Designing a minibinder against a bacterial glucosamine--fructose-6-phosphate aminotransferase

The starting design was a 94-residue minibinder that lay with its first and third helices across the strands of its target, a bacterial glucosamine--fructose-6-phosphate aminotransferase. The target sequence may represent just one domain of the protein. All structures and outcomes here are model predictions, and experiments might tell a different story.

Target sequence: MLTLNKSLESWDTTEFKKVIKAELENLAKGTLPLQQATNQGGIVDDTNISALINHCSENETSMQIKVGIFFNEIVAGCNCDDDPASDNTYCELLVNIDKSSAETTFALI

Starting binder sequence: QRELSEEELNERFYEELFEQLLRYYEFYVRNNGGGYGSSSHYSHSRGAARRLRRMMRSRAFQQILQQMQRRYGDFFDQIDEAIDEFIRRVERAQ

The predicted pose of the binder on its target:
């Protein structure tokens, strides 16, 4: 079970976007469902992601945050412009945080 | 109840676009530039425009544009001008 306790604790503060960005960027490798955001058969490189908070909302039991994620996809067989065989990729995730437990889920949008 | 004027929507278009592009640029430098954060000579600062043009060919850039078009379709005619302004700002910050 994954929890974002610091993000939940900061929800009513002006620091929330900064806190949740940091917590998301420090998640263990493979925690975010980024493999579903590739469509080139590449390998996800999530060692240095960047999170962008696009929208926040809440109901009585949970918070819903739309988060943009920048990451790299390592793509075999691509030889574009002498760059490394990686492609910068962006996806948007719906982050749902339960207000009672801080239990957090992710869904690709 | 939200009452957003055309001017306020236009301001949000530019603000959201610039935020996304700035975060992508920071991501790109951190992940593709390797040693960009190390002290380097003027040749690296002159590389910012080339780096930005390379960024604009990436899948991430295309996805940002698609997102902006979905959210701000009425203002999307300004996208090229807005991107040019972003590039000028990054170049001035070198």
């Amino acid at each position: 079970m994954l929890t974002l306790n610091k993000s939940l604790e900061s929800w009513d503060t002006t620091e929330f976007k900064k806190v949740i960005k940091a917590e998301l960027e420090n998640l263990a490798k493979g925690t975010l469902p980024l493999q579903q955001a590739t469509n080139q058969g590449g390998i996800v490189d999530d060692t240095n992601i960047s999170a962008l908070i696009n929208h926040c909302s809440e109901n009585e039991t949970s918070m819903q945050i739309k988060v943009g994620i920048f990451f790299n996809e390592i793509v075999a067989g691509c030889n574009c412009d002498d760059d490394p065989a990686s492609d910068n990729t962006y996806c948007e995730l719906l982050v749902n945080i339960d207000k009672s437990s801080a239990e957090t889920t992710f869904a690709l949008i | 109840q939200r009452e957003l004027s055309e001017e306020e929507l236009n301001e949000r278009f530019y603000e959201e676009l610039f935020e996304q592009l700035l975060r992508y640029y920071e991501f790109y430098v951190r992940n593709n530039g390797g040693g960009y954060g190390s002290s380097s000579h003027y040749s690296h600062s002159r590389g910012a425009a080339r780096r930005l043009r390379r960024m604009m060919r990436s899948r991430a850039f295309q996805q940002i544009l698609q997102q902006m078009q979905r959210r701000y379709g009425d203002f999307f005619d300004q996208i090229d001008e807005a991107i040019d302004e972003f590039i000028r700002r990054v170049e001035r910050a070198q």

From binder helix 1, E19, Q20 and R23 gathered around target L52, while Y24 and F27 met target F70 and N88, and R30 and N31 hydrogen-bonded to the backbone of a target loop. Helix 2 offered a salt bridge from R54 to target D83. Helix 3, from R59 to R71, followed the target stretch between D87 and E92. Each design below was made from the current lead, the best sequence up to that point, and compared with it. Every change was in the binder.

Design 1. Under F27→E, the predicted interface with the target became weaker. In helix 1, binder F27 had rested against target I49, S50, F70, F71 and N88, whereas the glutamate variant could not be placed on the target with confidence. A carboxylate is costly to bury, and it probably made a poor substitute for an aromatic ring on this largely nonpolar patch. The starting design remained the current lead.

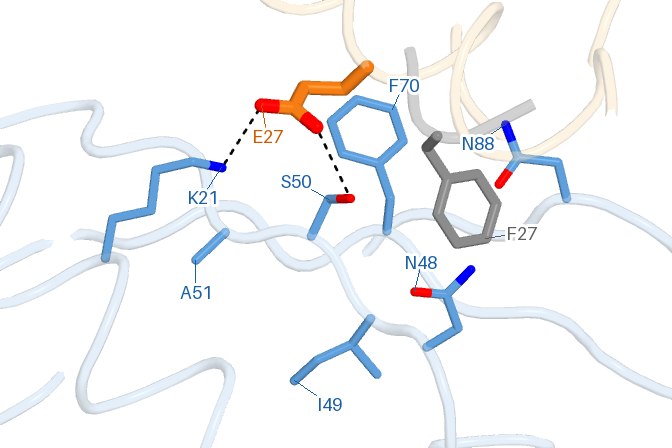
F27→E near target I49, S50, F70 and N88, with the old side chain in gray, the new one in orange and target residues in blue. In every panel, a dashed line is a polar contact in that particular model; some don't hold up in repeat predictions, and the text doesn't count them.

Design 2. The predicted binding verdict for R23→E was a large improvement. Binder R23, in helix 1, had touched target L52 but held its positive charge close to target K21. Glutamate formed a salt bridge with that lysine, hydrogen-bonded to target S50 and lay against both L52 and F70. Turning repulsion into attraction probably explained much of the gain, and seemed to outweigh the nearby negative charge of target E25. This design became the current lead.

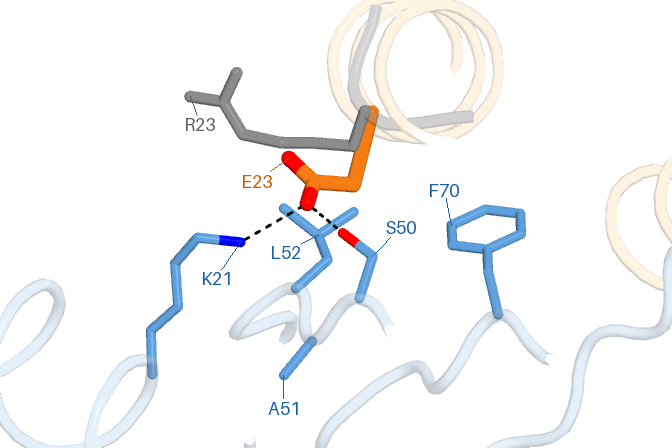
R23→E with target K21, S50, L52 and F70.

Design 3. Making E23→K sent predicted binding sharply down. Lysine kept the contact with target L52 but lost the salt bridge to K21, the hydrogen bond to S50 and the contact with F70. Binder A60 also came away from target F70. Like the original arginine, lysine put a positive charge where the target already had one, which supported the electrostatic reading of this site. E23 was kept.

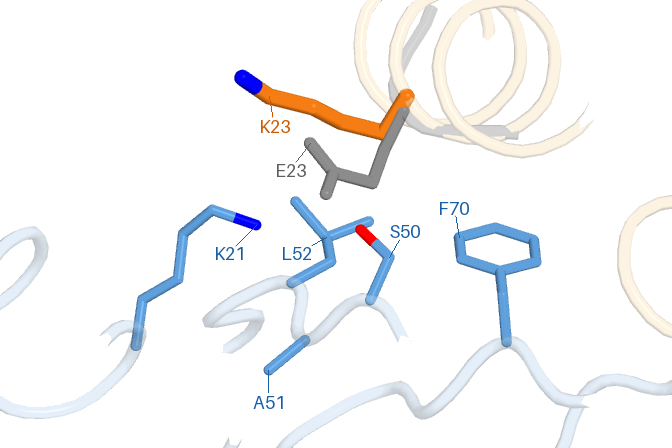
E23→K with target K21, S50, L52 and F70.

Design 4. Of the current lead and the A60→I variant, the better predicted binder was the lead, by a wide margin. Binder A60, in helix 3, nestled against target F70, N88 and T89, and its backbone hydrogen-bonded to the backbone of N88. Isoleucine kept those neighbours and reached target Y90, but the backbone bond disappeared, as did the close fit of binder Q63 against Y90. The branched side chain may have held the helix too far from the strand, so touching more of the target need not mean fitting it better. Alanine stayed.

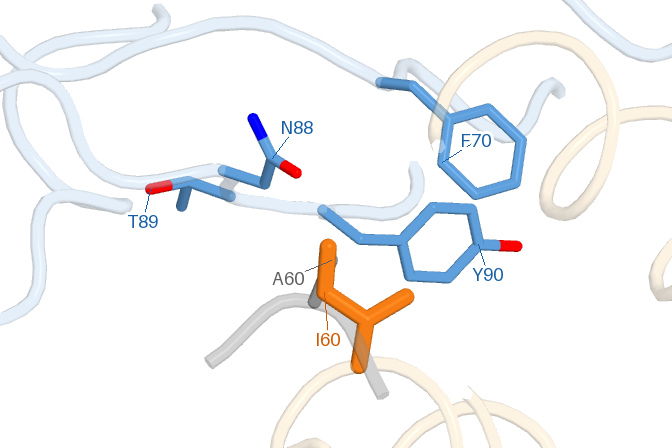
A60→I with target F70, N88, T89 and Y90.

Design 5. Under F27→L, the modelled interface became much weaker. In the current lead, the ring of binder F27 spanned target I49, S50, F70, F71, N72 and N88; with leucine, no reliable bound arrangement emerged. Since leucine is also hydrophobic, nonpolar character alone was apparently insufficient. Together with the glutamate result, this suggested that the patch needed the breadth and flat shape of the ring, and F27 was retained.

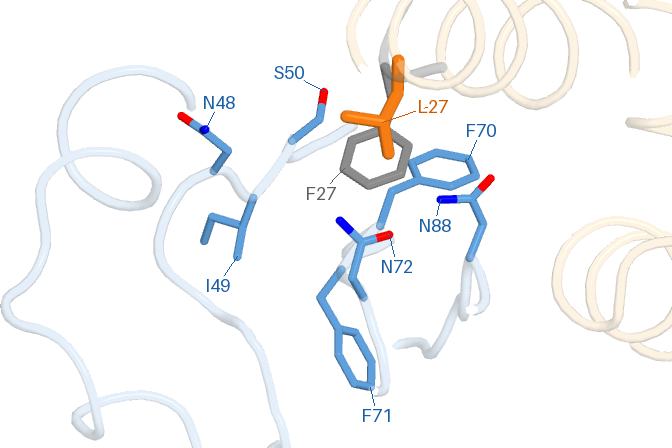
F27→L with target I49, S50, F70, F71, N72 and N88.

Design 6. For Q20→R, the computed verdict was improved binding. Binder Q20, in helix 1, had leaned on target L52. Arginine preserved that contact and added a hydrogen bond to target N54. Its long stem can lie along a leucine while its tip donates a hydrogen bond farther away, a plausible reason for the gain. The current lead now carried R20 and E23.

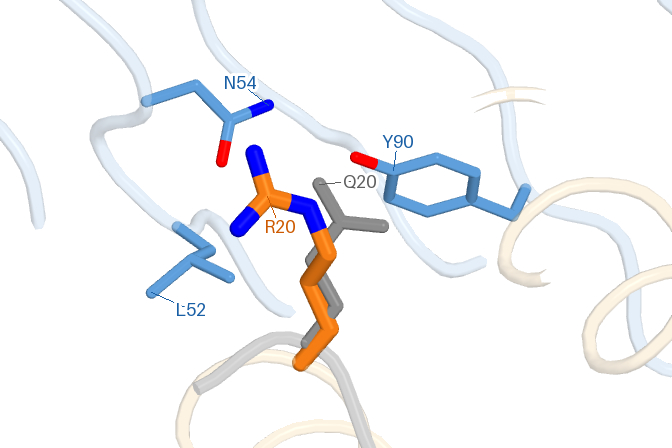
Q20→R with target L52, N54 and Y90.

Design 7. With A60→S in the binder, predicted binding fell a long way. Serine hydrogen-bonded to the backbone of target N88 and T89, but gave up alanine's backbone-to-backbone bond with N88 and its nonpolar contacts with F70 and T89. Elsewhere, binder N31 switched its hydrogen bond from target N48 to N72. Serine is small, so bulk could not be the whole story here; even an added hydroxyl seemed to disturb the close fit. The change was dropped.

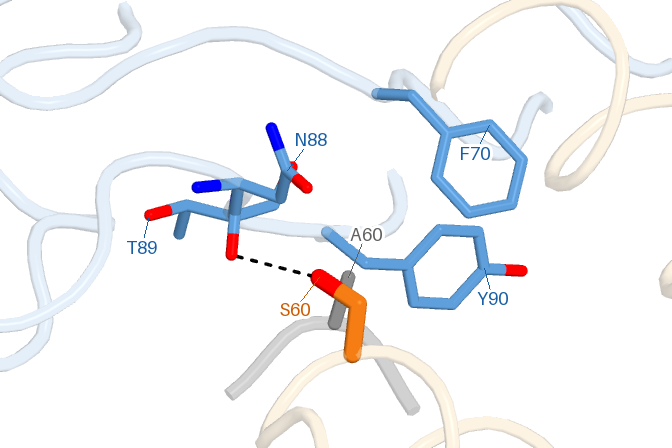
A60→S with target F70, N88, T89 and Y90.

Design 8. Between the current lead and the A49→R + S58→T variant, the prediction favored the variant. Binder position 49, in helix 2, had no lasting contact with the target as either alanine or arginine. In the loop before helix 3, binder S58 had grazed target D87 and N88, and threonine only brushed N88. These contacts did not explain the gain, and neither change was tested alone, so neither could take the credit. Both joined R20 and E23 in the current lead.

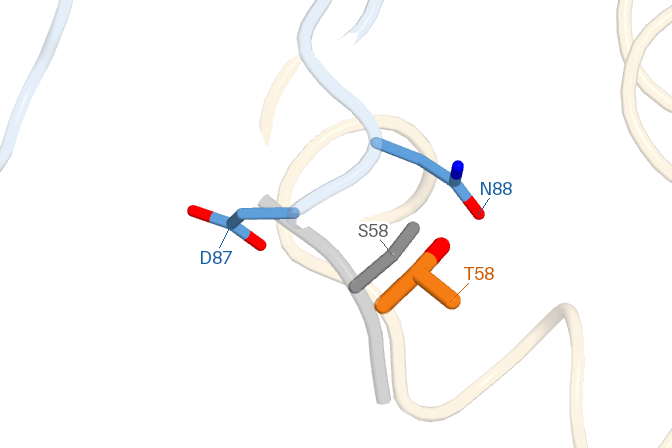
S58→T with target D87 and N88.

Design 9. Under R59→S, the predicted interface became neither stronger nor weaker. Binder R59, in helix 3, had lain against target N39 and D87 and formed a salt bridge with D87. Serine instead hydrogen-bonded to D87 through both side chain and backbone, and made a backbone bond with target N88. Binder T58 settled against N88, Q63 traded its bond to the target Y90 backbone for one to N39, and E19 left target L52. Gains and losses appeared to cancel, and the lead kept R59.

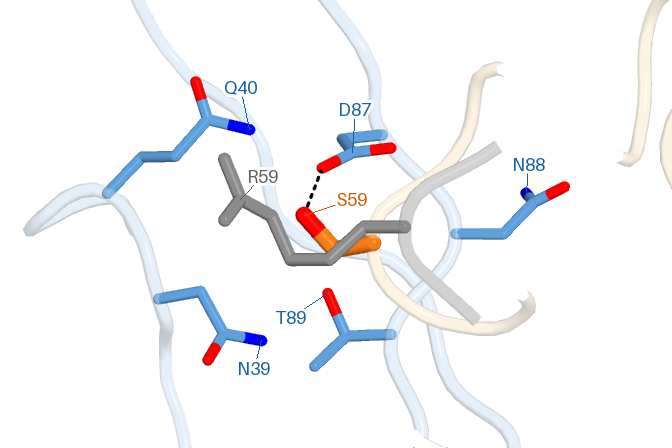
R59→S with target N39, D87, N88 and T89.

Design 10. The verdict on Q67→H was much worse predicted binding. Binder Q67, farther along helix 3, had rested on target Y90 and hydrogen-bonded to both Y90 and E92. Histidine merely touched E92, and binder R20 also lost its bond to target N54. A flexible glutamine amide can donate and accept hydrogen bonds at once, and the shorter, stiffer histidine probably could not match its geometry. Q67 remained.

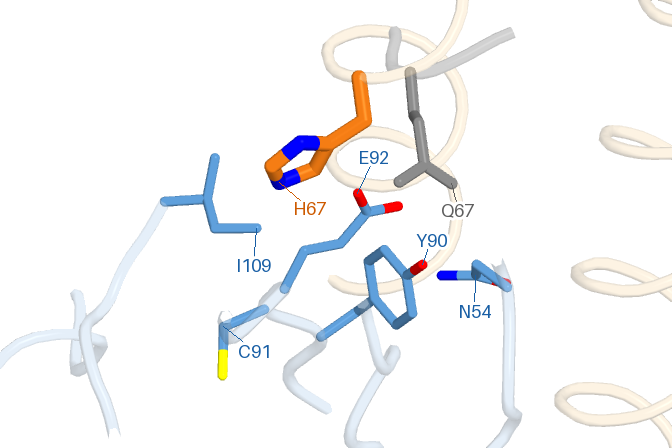
Q67→H with target N54, Y90 and E92.

Design 11. Introducing Y28→K lowered predicted binding. Binder Y28, in helix 1, had only skimmed target N88, while lysine hydrogen-bonded to N88 and formed a salt bridge with target D83. Binder T58 gained contact with N88, and E19 lost contact with target L52. These contacts did not readily account for the decline. Exposed salt bridges often yield little because they compete with water, and tyrosine may have helped support the binder's own fold. The lead was unchanged.

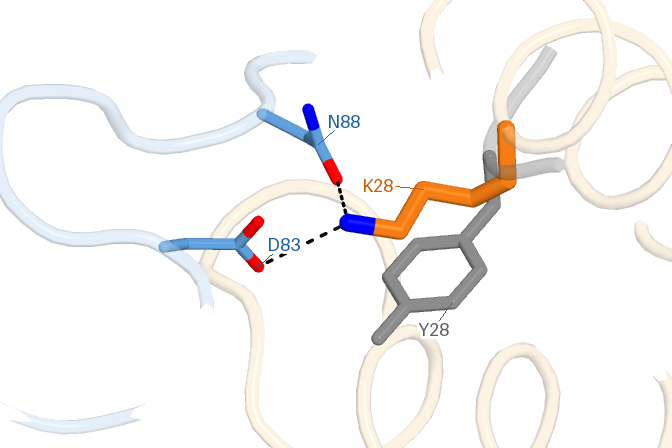
Y28→K with target D83 and N88.

Design 12. Of the current lead and the Q63→F variant, the lead was expected to bind far better. Binder Q63, in helix 3, had lain against target Y90 and hydrogen-bonded to its backbone. Phenylalanine touched Y90 and target N39 but could not supply that bond. Although binder T58 and R59 picked up contacts with target N88 and Q40, respectively, I64 and Q67 no longer sat against Y90. The ring seemed to cost a polar anchor and unsettle its neighbours, so Q63 stayed.

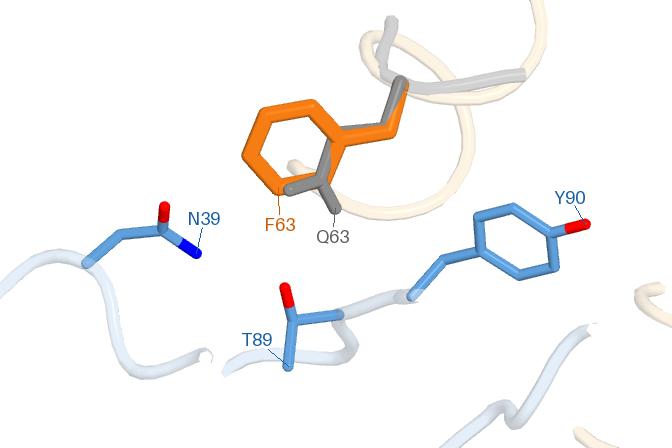
Q63→F with target N39, T89 and Y90.

Design 13. Under N31→S, the modelled interface stayed about as strong as before. Binder N31, in helix 1, had hydrogen-bonded to the backbone of target N48, and serine bonded to target N72 instead. Binder E23 also lost its snug contact with target S50. With alternative partners close by, this position appeared to accept either small polar residue. The current lead kept N31.

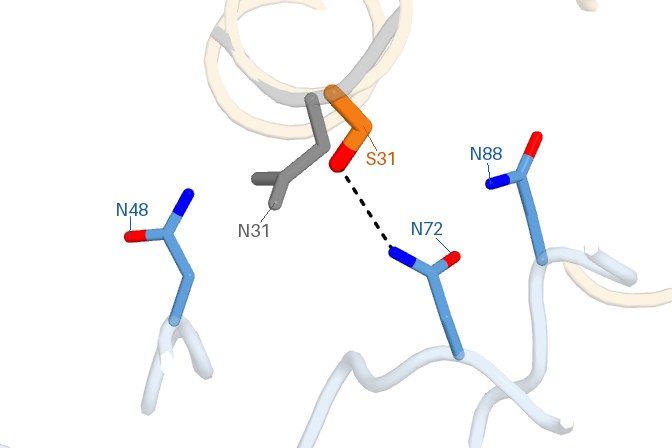
N31→S with target N48, N72 and N88.

Design 14. For E23→D, the predicted verdict was a large loss of binding. Aspartate kept the salt bridge with target K21 and the contacts with L52 and F70. It hydrogen-bonded to target S50, which glutamate had rested against, and was no longer close to E25, while binder I64 lost touch with target Y90. So similar a set of contacts hardly explained so large a drop. Perhaps the shorter side chain reached K21 only at some cost to the overall fit, and aspartate is also less favorable in a helix. E23 was retained.

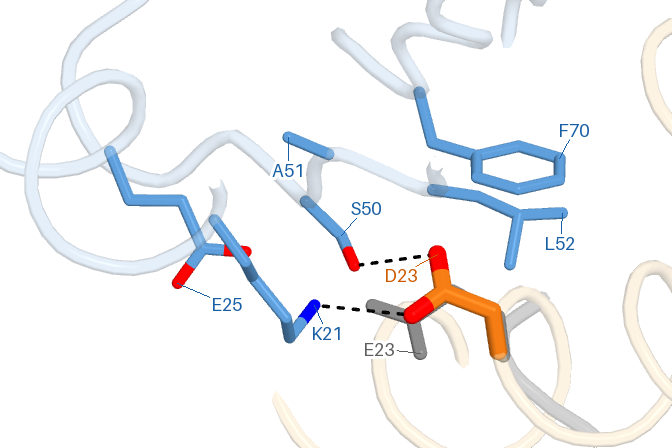
E23→D with target K21, E25, S50, L52 and F70.

Design 15. Making A60→T brought predicted binding steeply down. Threonine touched target F70, N88 and Y90 and hydrogen-bonded to the backbone of N88 and T89, but alanine's backbone-to-backbone bond was again missing. Binder R30 gained interactions with target N48, while I64 parted from Y90. Isoleucine, serine and threonine had now all lost the same bond, suggesting that the close approach allowed by alanine mattered more than added contacts. A60 stayed.

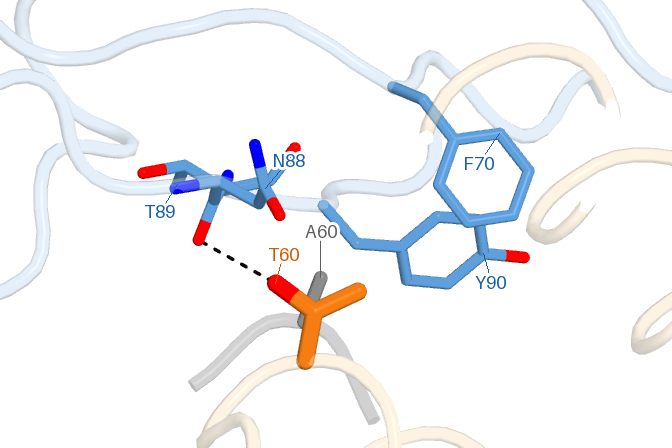
A60→T with target F70, N88, T89 and Y90.

Design 16. Between the current lead and the E23→M variant, the lead was by far the better predicted binder. Methionine lay against target K21, S50, L52 and F70, and binder T58 gained contact with target N88, but the salt bridge was gone. Methionine thus offered reach without charge, where aspartate had offered charge with less reach. The site seemed to need both, and glutamate was kept.

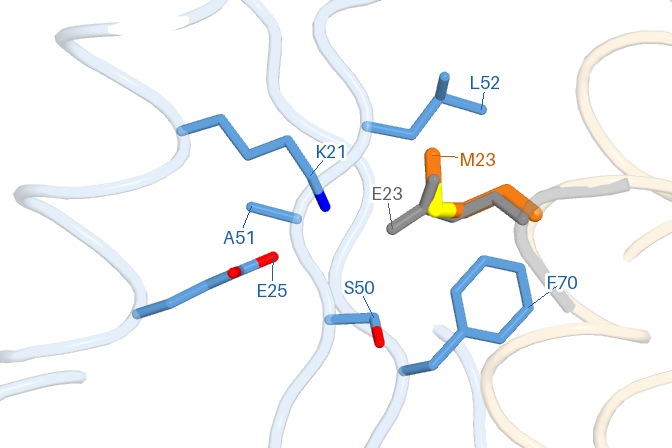
E23→M with target K21, E25, S50, L52 and F70.

Design 17. Under S39→N + R59→S, the predicted strength of the interface was essentially unchanged. Binder position 39, in a loop, made no persistent target contact before or after. S59 again replaced the salt bridge with hydrogen bonds to target D87 and the N88 backbone. The shifts at binder E19, T58 and Q63 seen in design 9 recurred, and E23 eased away from target S50. Since R59→S alone had also been neutral, S39→N appeared to add little. Neither change was carried forward.

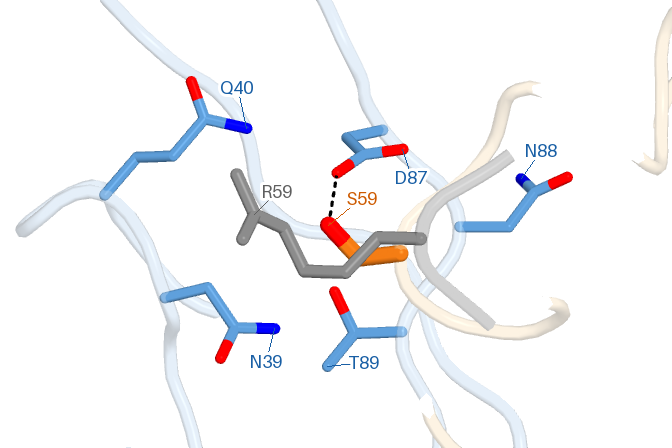
R59→S with target N39, D87, N88 and T89.

Design 18. The verdict on A60→S, now in a lead containing R49 and T58, was much worse predicted binding. Alanine had held its place against target F70, N88 and T89, backbone bond included, but this time the serine variant had no dependable placement on the target, so its contacts could not be read. The outcome agreed with design 7, and the lead stood.

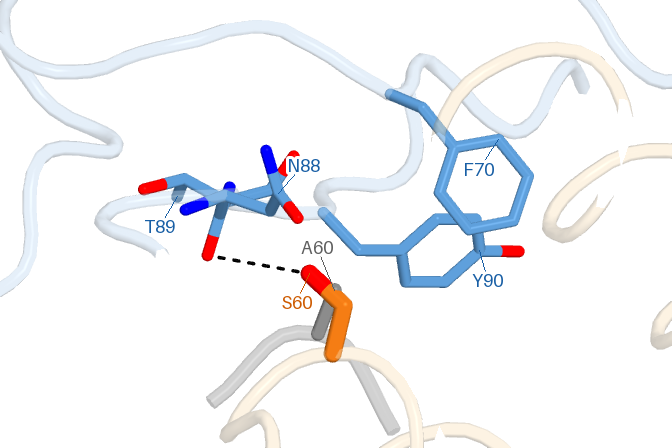
A60→S with target F70, N88, T89 and Y90.

The best design overall was design 8, carrying Q20→R + R23→E + A49→R + S58→T. It was predicted to bind far better than the starting design, and its interface was modelled with confidence.

Final binder sequence: QRELSEEELNERFYEELFERLLEYYEFYVRNNGGGYGSSSHYSHSRGARRRLRRMMRTRAFQQILQQMQRRYGDFFDQIDEAIDEFIRRVERAQ

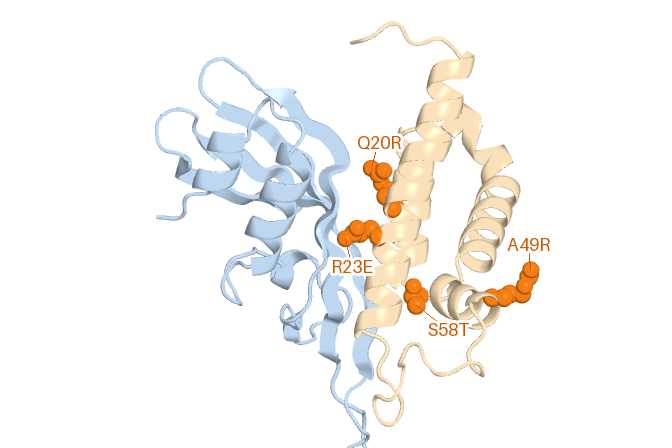
The whole final complex, with the target in pale blue, the binder in pale orange and side chains that differ from the start as orange spheres.

Taken together, the predictions favored a binder that covered target L52 and F70 with helix 1 and held helix 3 close to target N88 through E92. On helix 1, they called for phenylalanine at 27, on the patch around target I49 and F70, and glutamate at 23, with the charge and length to pair with target K21. Arginine at 20 was preferred to glutamine, probably for its reach to target N54. On helix 3, they favored alanine at 60, tight against the target backbone, and glutamines at 63 and 67 to hydrogen-bond around target Y90 and E92. Binder Y24 and I64 also met target F70 but were never varied. Positions 31 and 59 tolerated serine, and R49 and T58 were supported only as a pair. The changes to avoid, by these predictions, were a positive, neutral or shorter side chain at 23, loss of the ring at 27, anything larger or more polar than alanine at 60, rings in place of the glutamines at 63 and 67, and lysine at 28, despite its new salt bridge.